# Designing a nanobody against acylphosphatase

Target, acylphosphatase from an FCB group bacterium: MQTLSYRIIVTGRVQQVGFRFFTQQKAVELEITGSVQNLPNGDVMIIAYGAEKNMLQFINLLQKGPSRSLVTNIDLQEIPFEALKSFRIVRL

Starting nanobody, numbered sequentially along its chain: QVQLVESGGGLVQAGGSLRLSCAASGSIENYLLMGWYRQAPGKQRELVAAIDRSGTINYADSVKGRFTLSRDNAKNTVYLQMNSLKPEDTAVYYCNVLRRRTYWGQGTQVTVSS

In silico complex, binder last:
């Protein structure tokens, strides 16, 4: 069993379209822990930990996004694992 | 960088078949996901089919039983065989791969006439 740990940057029309709520909903469904937040440059940043199969499905759902969004790019960077209990929306 | 070369789109009558190809640079065994999305005019881009590194294939419900995704590791290529095509399958089809970052092909038009 392998756990994947990523920082994910989502680019496109992804703010003010319900993306963070969509992300949290899908993360809970797939037992992904971490967080999602809007970045000042218009991107969305996601910290995600989860089992490989669920993580791959999660990433597929992020590429689709909610109906009002348009995702034009997703970048991943592997990060050190951190044990978290939930998936939360971060507001700065 | 990842280079993607898509081919196989076109115009076909309902009930017909097309085969899309996407050749990727580098070894595709290292990609986390490879697959196809589509976007019809005025609609959101949606997953059609994707294969993960473990070999598991996910299909959209609307294409199950009609479309088959396969890959050829020796040619670094994924294929989408589209059978029993319907007018609602009309869309631009995009190859999509994920390694450390996501890469999208330029898109290839599939048009299904009634």
């Amino acid at each position: 069993m392998q756990t994947l740990s990523y920082r994910i940057i989502v680019t496109g029309r992804v703010q003010q379209v319900g993306f963070r709520f969509f992300t949290q909903q899908k993360a809970v469904e797939l037992e992904i822990t971490g967080s999602v937040q809007n970045l000042p440059n218009g991107d969305v940043m996601i910290i995600a930990y989860g089992a490989e199969k669920n993580m791959l499905q999660f990433i597929n759902l992020l590429q689709k996004g909610p109906s009002r969004s348009l995702v034009t790019n997703i970048d991943l960077q592997e990060i050190p694992f951190e044990a978290l209990k939930s998936f939360r929306i971060v507001r700065l | 960088q990842v280079q993607l070369v898509e081919s196989g789109g076109g115009l076909v009558q309902a009930g017909g078949s097309l085969r899309l190809s996407c050749a990727a640079s580098g070894s595709i065994e290292n990609y986390l996901l490879m697959g196809w999305y589509r976007q019809a005019p005025g609609k959101q881009r949606e997953l059609v089919a994707a294969i993960d590194r473990s070999g598991t294939i996910n299909y959209a419900d609307s294409v199950k039983g009609r479309f088959t995704l396969s890959r050829d590791n020796a040619k670094n290529t994924v294929y989408l065989q589209m059978n029993s095509l319907k007018p609602e399958d009309t869309a631009v089809y995009y190859c999509n791969v994920l390694r450390r970052r996501t890469y999208w092909g330029q898109g290839t038009q599939v048009t299904v006439s009634s």

Every structure and outcome here reflects how a computer prediction sees the interface, and none is a laboratory measurement.

Round 1. With D52H and I57L, the binder likely ranks below the starting design, which is our first template. Both positions lie in CDR2, where Asp52 rests against the target's helical Leu56 and Ile57 makes no lasting contact. The variant has no reliable pose. A histidine ring may crowd Leu56, but the two mutations cannot be judged separately.

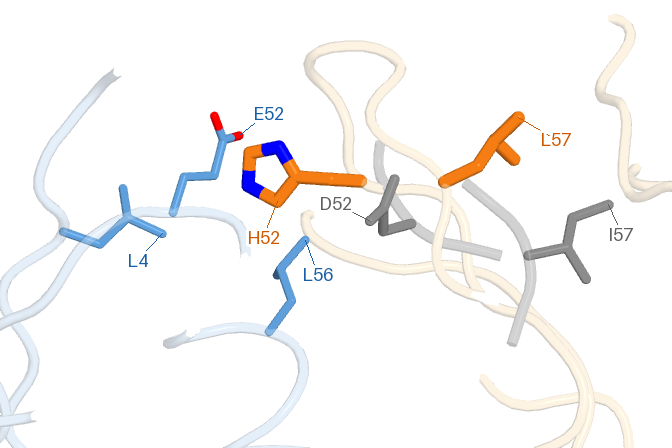
D52H and I57L near target Leu4, Glu52 and Leu56, with old side chains in gray, new ones in orange and target residues in blue. Only one of the repeated predictions is pictured each time, with dashes for its possible hydrogen bonds; the description keeps to bonds found in a majority of the models.

Round 2. Engineered into the template, L98M and T102F are predicted to loosen binding. In CDR3, Leu98 packs against target Leu76, while Thr102 lies against target Ile74 and hydrogen-bonds to its backbone. The variant cannot be placed with confidence. Phenylalanine adds bulk and removes a hydroxyl beside a target strand, a plausible cost, though methionine may contribute.

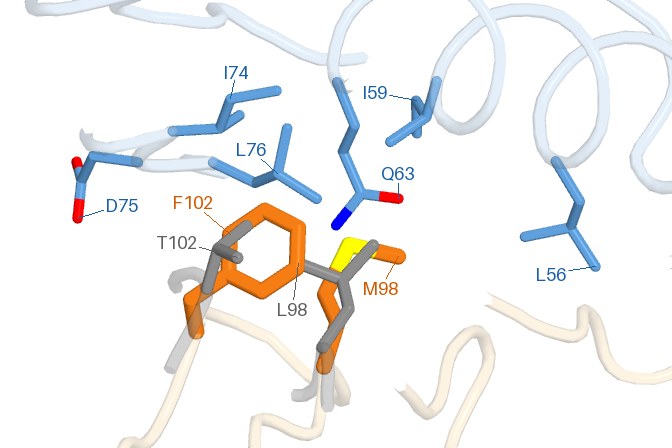
T102F and L98M with target Leu56, Ile59, Gln63, Ile74, Asp75 and Leu76.

Round 3. Benchmarked against the template, the T56L variant ranks about equally for predicted binding. The binder's Thr56, in CDR2, has no steady partner, and leucine only grazes target Lys53. So light a touch probably buries little surface. The template keeps threonine.

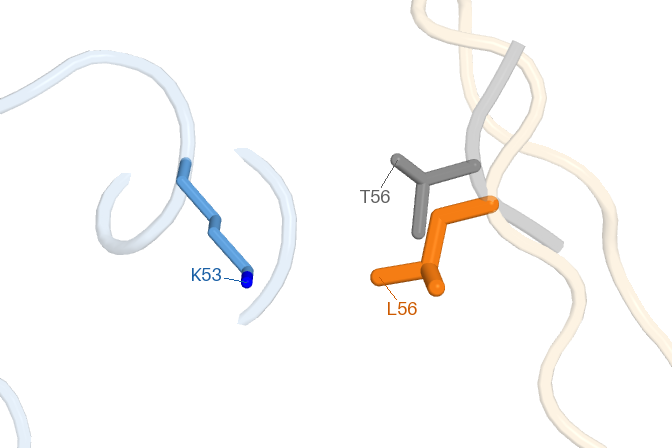
T56L beside target Lys53.

Round 4. The variant carrying L33V, D52P and L98M is expected to bind worse. The template's Leu33, in CDR1, rests on Ile59 and Asn60 of the target helix, while its Asp52 and Leu98 meet target Leu56 and Leu76. No dependable pose emerges. Valine shortens the reach, proline constrains the backbone and methionine adds flexibility, and any of these could matter.

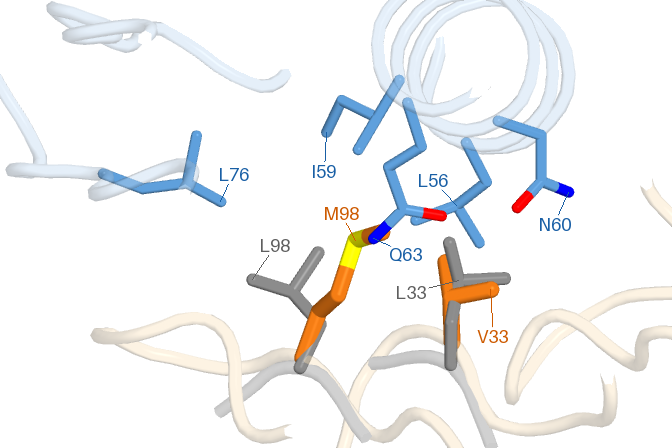
L33V and L98M, with the variant laid onto the template's pose, near target Leu56, Ile59, Asn60, Gln63 and Leu76.

Round 5. D52I in the binder, compared with the template, produces looser predicted binding. Replacing a charged group beside target Leu56 with a hydrocarbon sounds attractive, yet the pose becomes uncertain. This mutation stands alone, so we learn that hydrophobicity is not enough at position 52. The site may prefer something smaller or polar.

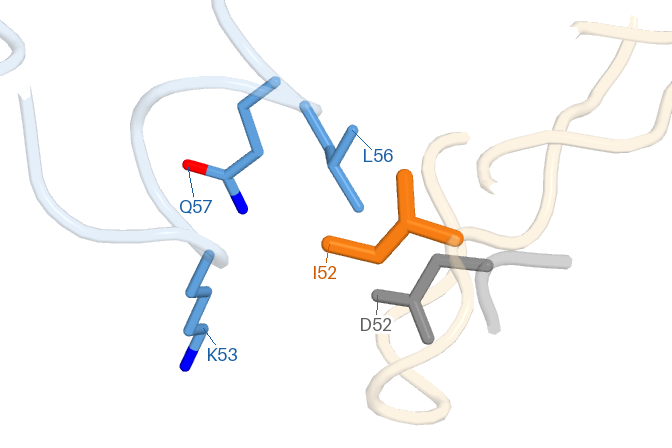
D52I with target Lys53, Leu56 and Gln57.

Round 6. With T102W, the binder likely ranks below the template, and it has no trustworthy pose. Threonine fits against target Ile74 and offers its backbone a hydroxyl. Tryptophan, like the phenylalanine of round 2, is probably too large to let the two backbones pair closely.

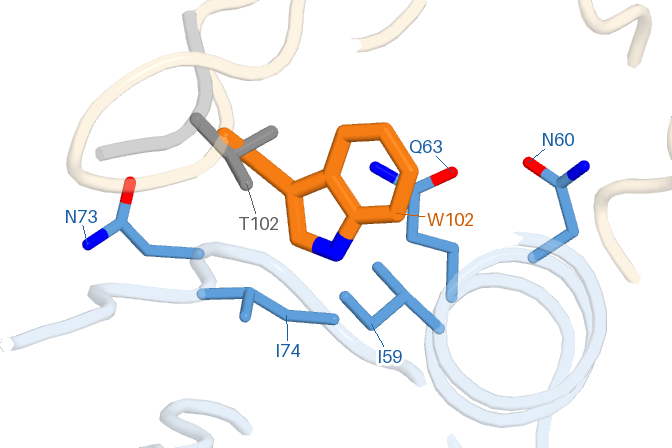
T102W, with the variant laid onto the template's pose, near target Ile59, Asn60, Gln63, Asn73 and Ile74.

Round 7. Engineered together into the template, D52T, N58D and R100N greatly tighten predicted binding. Thr52 keeps the contact with target Leu56, and Asn100 keeps the backbone hydrogen bond to target Leu76. The clearest change is at CDR2 position 58. Asparagine only brushes target Asn60, whereas aspartate hydrogen-bonds to it and forms a salt bridge with target Lys64. That charge pairing is a plausible source of the gain, although no variant isolates it. All three mutations enter the template.

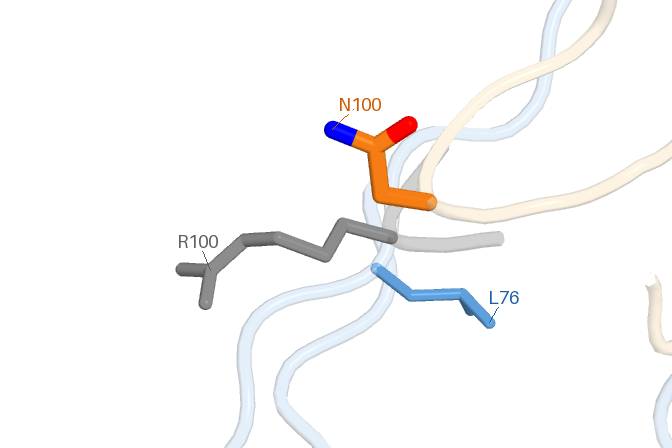
R100N beside target Leu76.

Round 8. Benchmarked against the new template, the variant with T52R and D58G ranks far lower for predicted binding. Glycine removes the carboxylate that engages target Asn60 and Lys64, while arginine puts a long, charged chain where threonine meets target Leu56. Either could explain why no convincing pose is found.

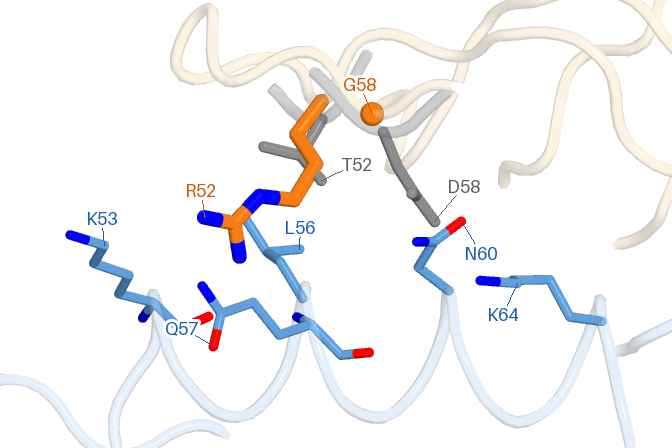
T52R and D58G, with the variant laid onto the template's pose, near target Lys53, Leu56, Gln57, Asn60 and Lys64.

Round 9. The variant with L98I and R101K is expected to bind much worse. In the template's CDR3, Leu98 packs against target Ile74 and Leu76, and Arg101 lies against target Asp75. Both mutations look conservative, yet the pose becomes unreliable. Isoleucine branches closer to the backbone and may fit poorly, but lysine's share is unknown.

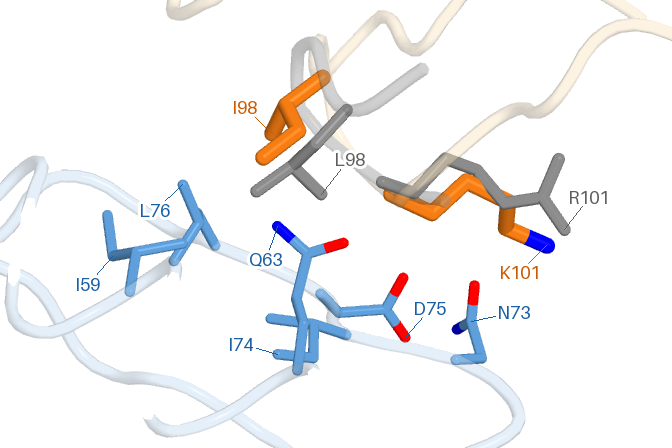
L98I and R101K with target Ile59, Gln63, Asn73, Ile74, Asp75 and Leu76.

Round 10. S54L and R101I in the binder, compared with the template, produce tighter predicted binding. In CDR2, Ser54 hardly reaches target Leu56, whereas leucine packs against it and against target Glu52 and Lys53. Charged residues have hydrocarbon stems that a nonpolar neighbor can cover. Ile101 still rests on target Asp75, and the binder's Thr102 gains a backbone hydrogen bond to target Asn73. Either mutation may help, and both are carried forward.

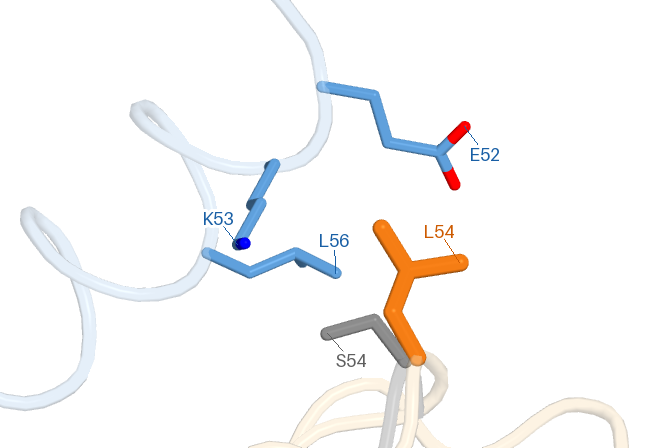
S54L with target Glu52, Lys53 and Leu56.

Round 11. With L33I, N100R and I101R, the binder likely ranks far below the template. Residue 33 shifts from target Ile59 and Asn60 to Leu56 and Ile59. The two arginines keep the existing contacts with target Leu76 and Asp75. Elsewhere, the binder's Asn96 loses its hydrogen bond to target Gln63, and its Thr102 lets go of target Asn73. These scattered losses suggest that the binder sits differently.

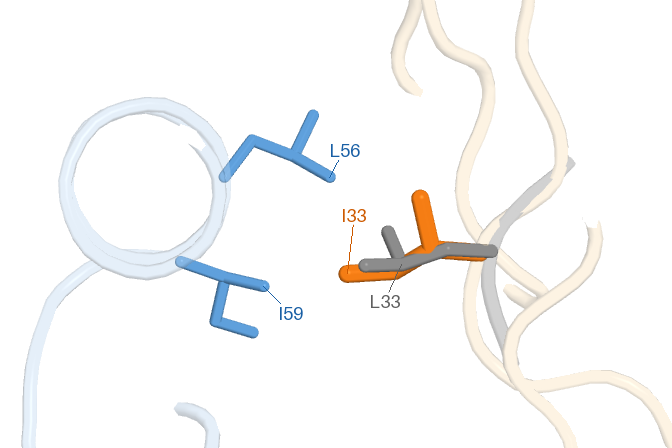
L33I near target Leu56 and Ile59, with the template laid onto the new pose.

Round 12. Engineered into the template, L32V, L33V and L54Y greatly loosen predicted binding. In CDR1, residue 32 trades target Leu56 for Ile59 and Leu76, and residue 33 retains only target Asn60. Tyr54 reaches just Lys53 of leucine's three target partners. Hydrogen bonds from binder Tyr37 to target Gln63 and from binder Asp58 to target Asn60 also disappear. Together, the shorter valines and the flat ring seem to fit the helix poorly.

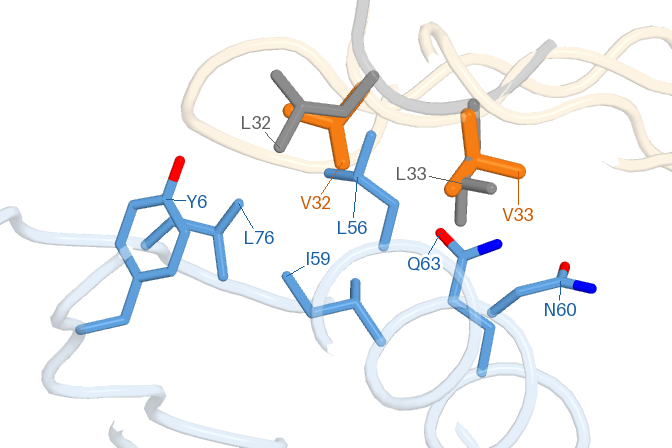
L32V and L33V with target Tyr6, Leu56, Ile59, Asn60, Gln63 and Leu76.

Round 13. Benchmarked against the template, the variant with L32W and T52E ranks lower for predicted binding. Where Leu32 meets target Leu56, tryptophan also reaches Leu4, Tyr6, Met55, Ile59 and Leu76, and the binder's Gln44 gains a hydrogen bond to target Arg13. However, glutamate at 52 only skims target Leu56. The binder's Leu54 loses target Glu52 and Lys53, and its Asp58 loses the hydrogen bond to target Asn60. The added contacts apparently do not repay a disturbed CDR2.

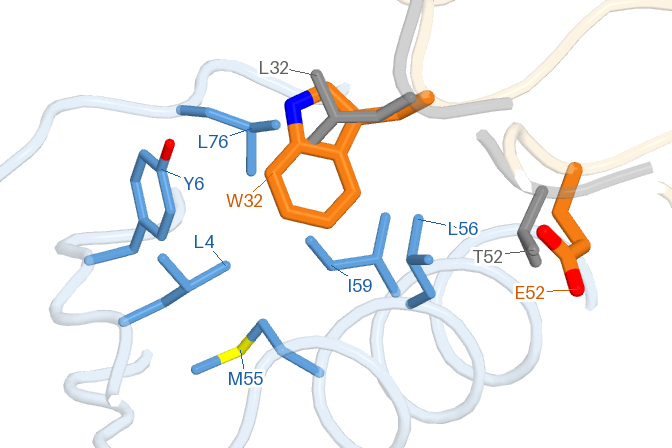
L32W and T52E with target Leu4, Tyr6, Met55, Leu56, Ile59 and Leu76.

Round 14. The T56L variant, made on the present template, is expected to bind better. Threonine only brushes target Lys53 and Gln57, while leucine packs against both. The same mutation is neutral in round 3, so the intervening changes may have brought CDR2 within reach of the helix. A mutation's value depends on its surroundings. T56L joins the template.

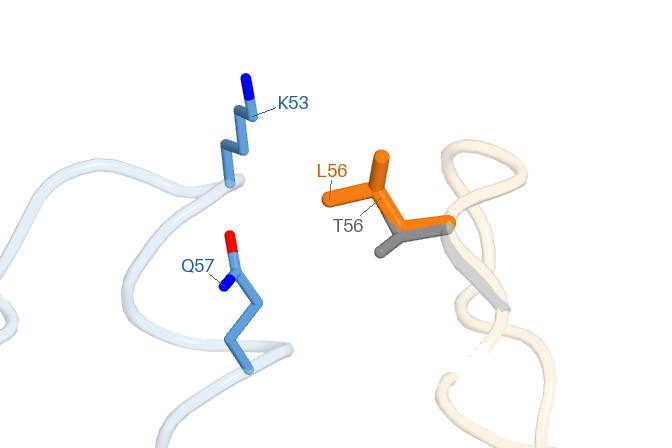
T56L with target Lys53 and Gln57.

Round 15. R53N and N100D in the binder, compared with the template, produce much looser predicted binding. Arg53 in CDR2 forms a salt bridge with target Glu52, but asparagine merely grazes target Leu56. Asp100 preserves the backbone bond to target Leu76, while the framework's Trp104 loses its hydrogen bond to the backbone of target Thr72. The missing salt bridge is an obvious suspect, though a new negative charge near target Asp75 could also hurt.

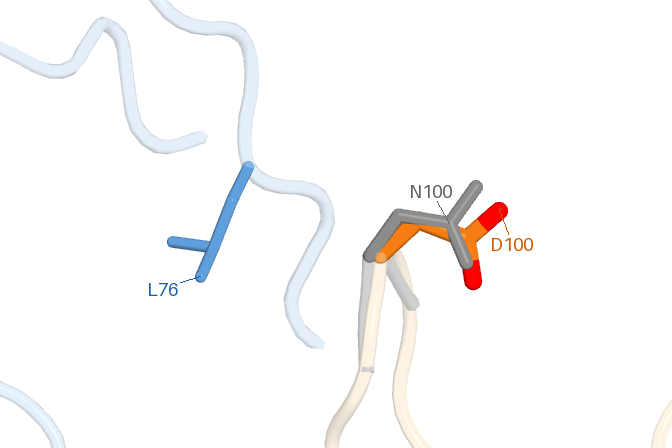
N100D beside target Leu76.

Round 16. With L33I and I101R, the binder likely ranks below the template. Both positions keep their target partners, Ile59 and Asn60 for residue 33 and Asp75 for residue 101, where arginine forms no salt bridge. The binder's Leu98 gains target Ile59, and its Thr102 gains packing on target Ile74 and swaps its backbone bond to target Asn73 for another hydrogen bond. Binder Trp104 loses its bond to target Thr72. This mixed exchange offers no clear cause.

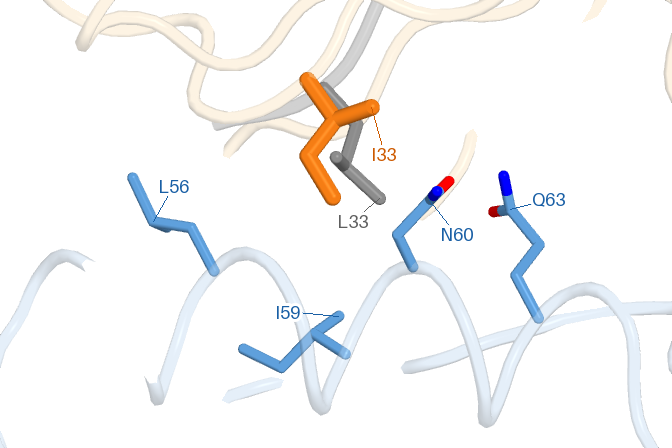
L33I with target Leu56, Ile59, Asn60 and Gln63.

Round 17. Engineered alone into the template, L33I loosens predicted binding. Isoleucine still meets target Ile59 and Asn60, and the binder's Thr102 even gains interactions with target Asn73 and Ile74, so the contacts do not explain the result. Since every variant with isoleucine or valine here fares worse, branching next to the backbone may suit this site poorly.

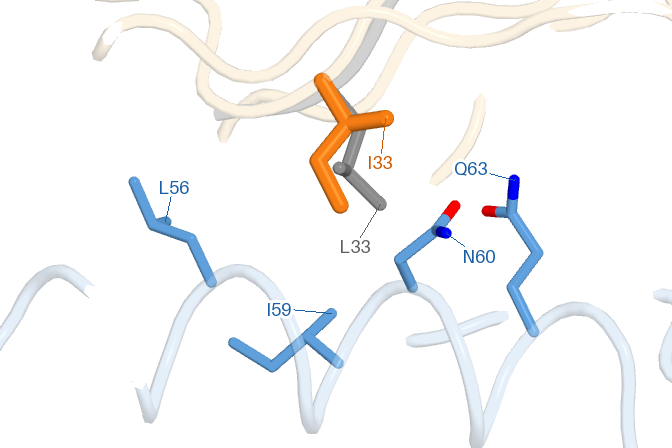
L33I with target Leu56, Ile59, Asn60 and Gln63.

The best design is the template from round 14, carrying D52T, S54L, T56L, N58D, R100N and R101I. Its modelled interface is confident, and it is predicted to bind far better than the starting nanobody.

Final sequence: QVQLVESGGGLVQAGGSLRLSCAASGSIENYLLMGWYRQAPGKQRELVAAITRLGLIDYADSVKGRFTLSRDNAKNTVYLQMNSLKPEDTAVYYCNVLRNITYWGQGTQVTVSS

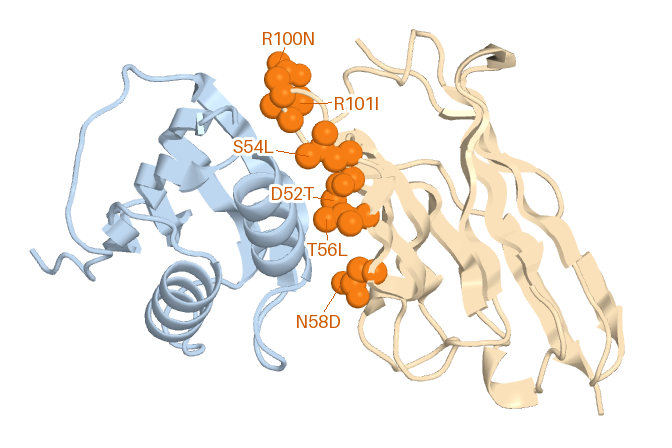
The final complex, with the target in pale blue, the binder in pale orange and side chains that differ from the start as orange spheres.

Along the target helix, the predictions favor nonpolar packing flanked by complementary charges. Binder leucines at 32, 33, 54 and 56 cover the face that runs from target Glu52 to Asn60, with the direct evidence strongest for 33 and 56. On either side, binder Arg53 pairs with target Glu52, and binder Asp58 with target Lys64 and Asn60. Binder position 52 seems to need a small polar side chain such as threonine, while Tyr37 and Asn96 supply hydrogen bonds to target Gln63.

Along the target strand, the predictions favor close backbone pairing. The binder's Asn100 and Thr102 bond to target Leu76 and Ile74, Leu98 covers those two side chains, and Ile101 rests on target Asp75 without needing a positive charge. Framework residues Gln44, Arg45 and Trp104 add bonds to the target backbone at Ser69, Val71 and Thr72.

The predictions argue against aromatic rings at binder position 102, isoleucine or larger side chains at 52, and isoleucine or valine at 33. Variants that give up either salt bridge or replace Leu98 also fare poorly, though always alongside other mutations. Above all, they favor side chains that add packing while leaving the existing hydrogen bonds and charge pairs in place.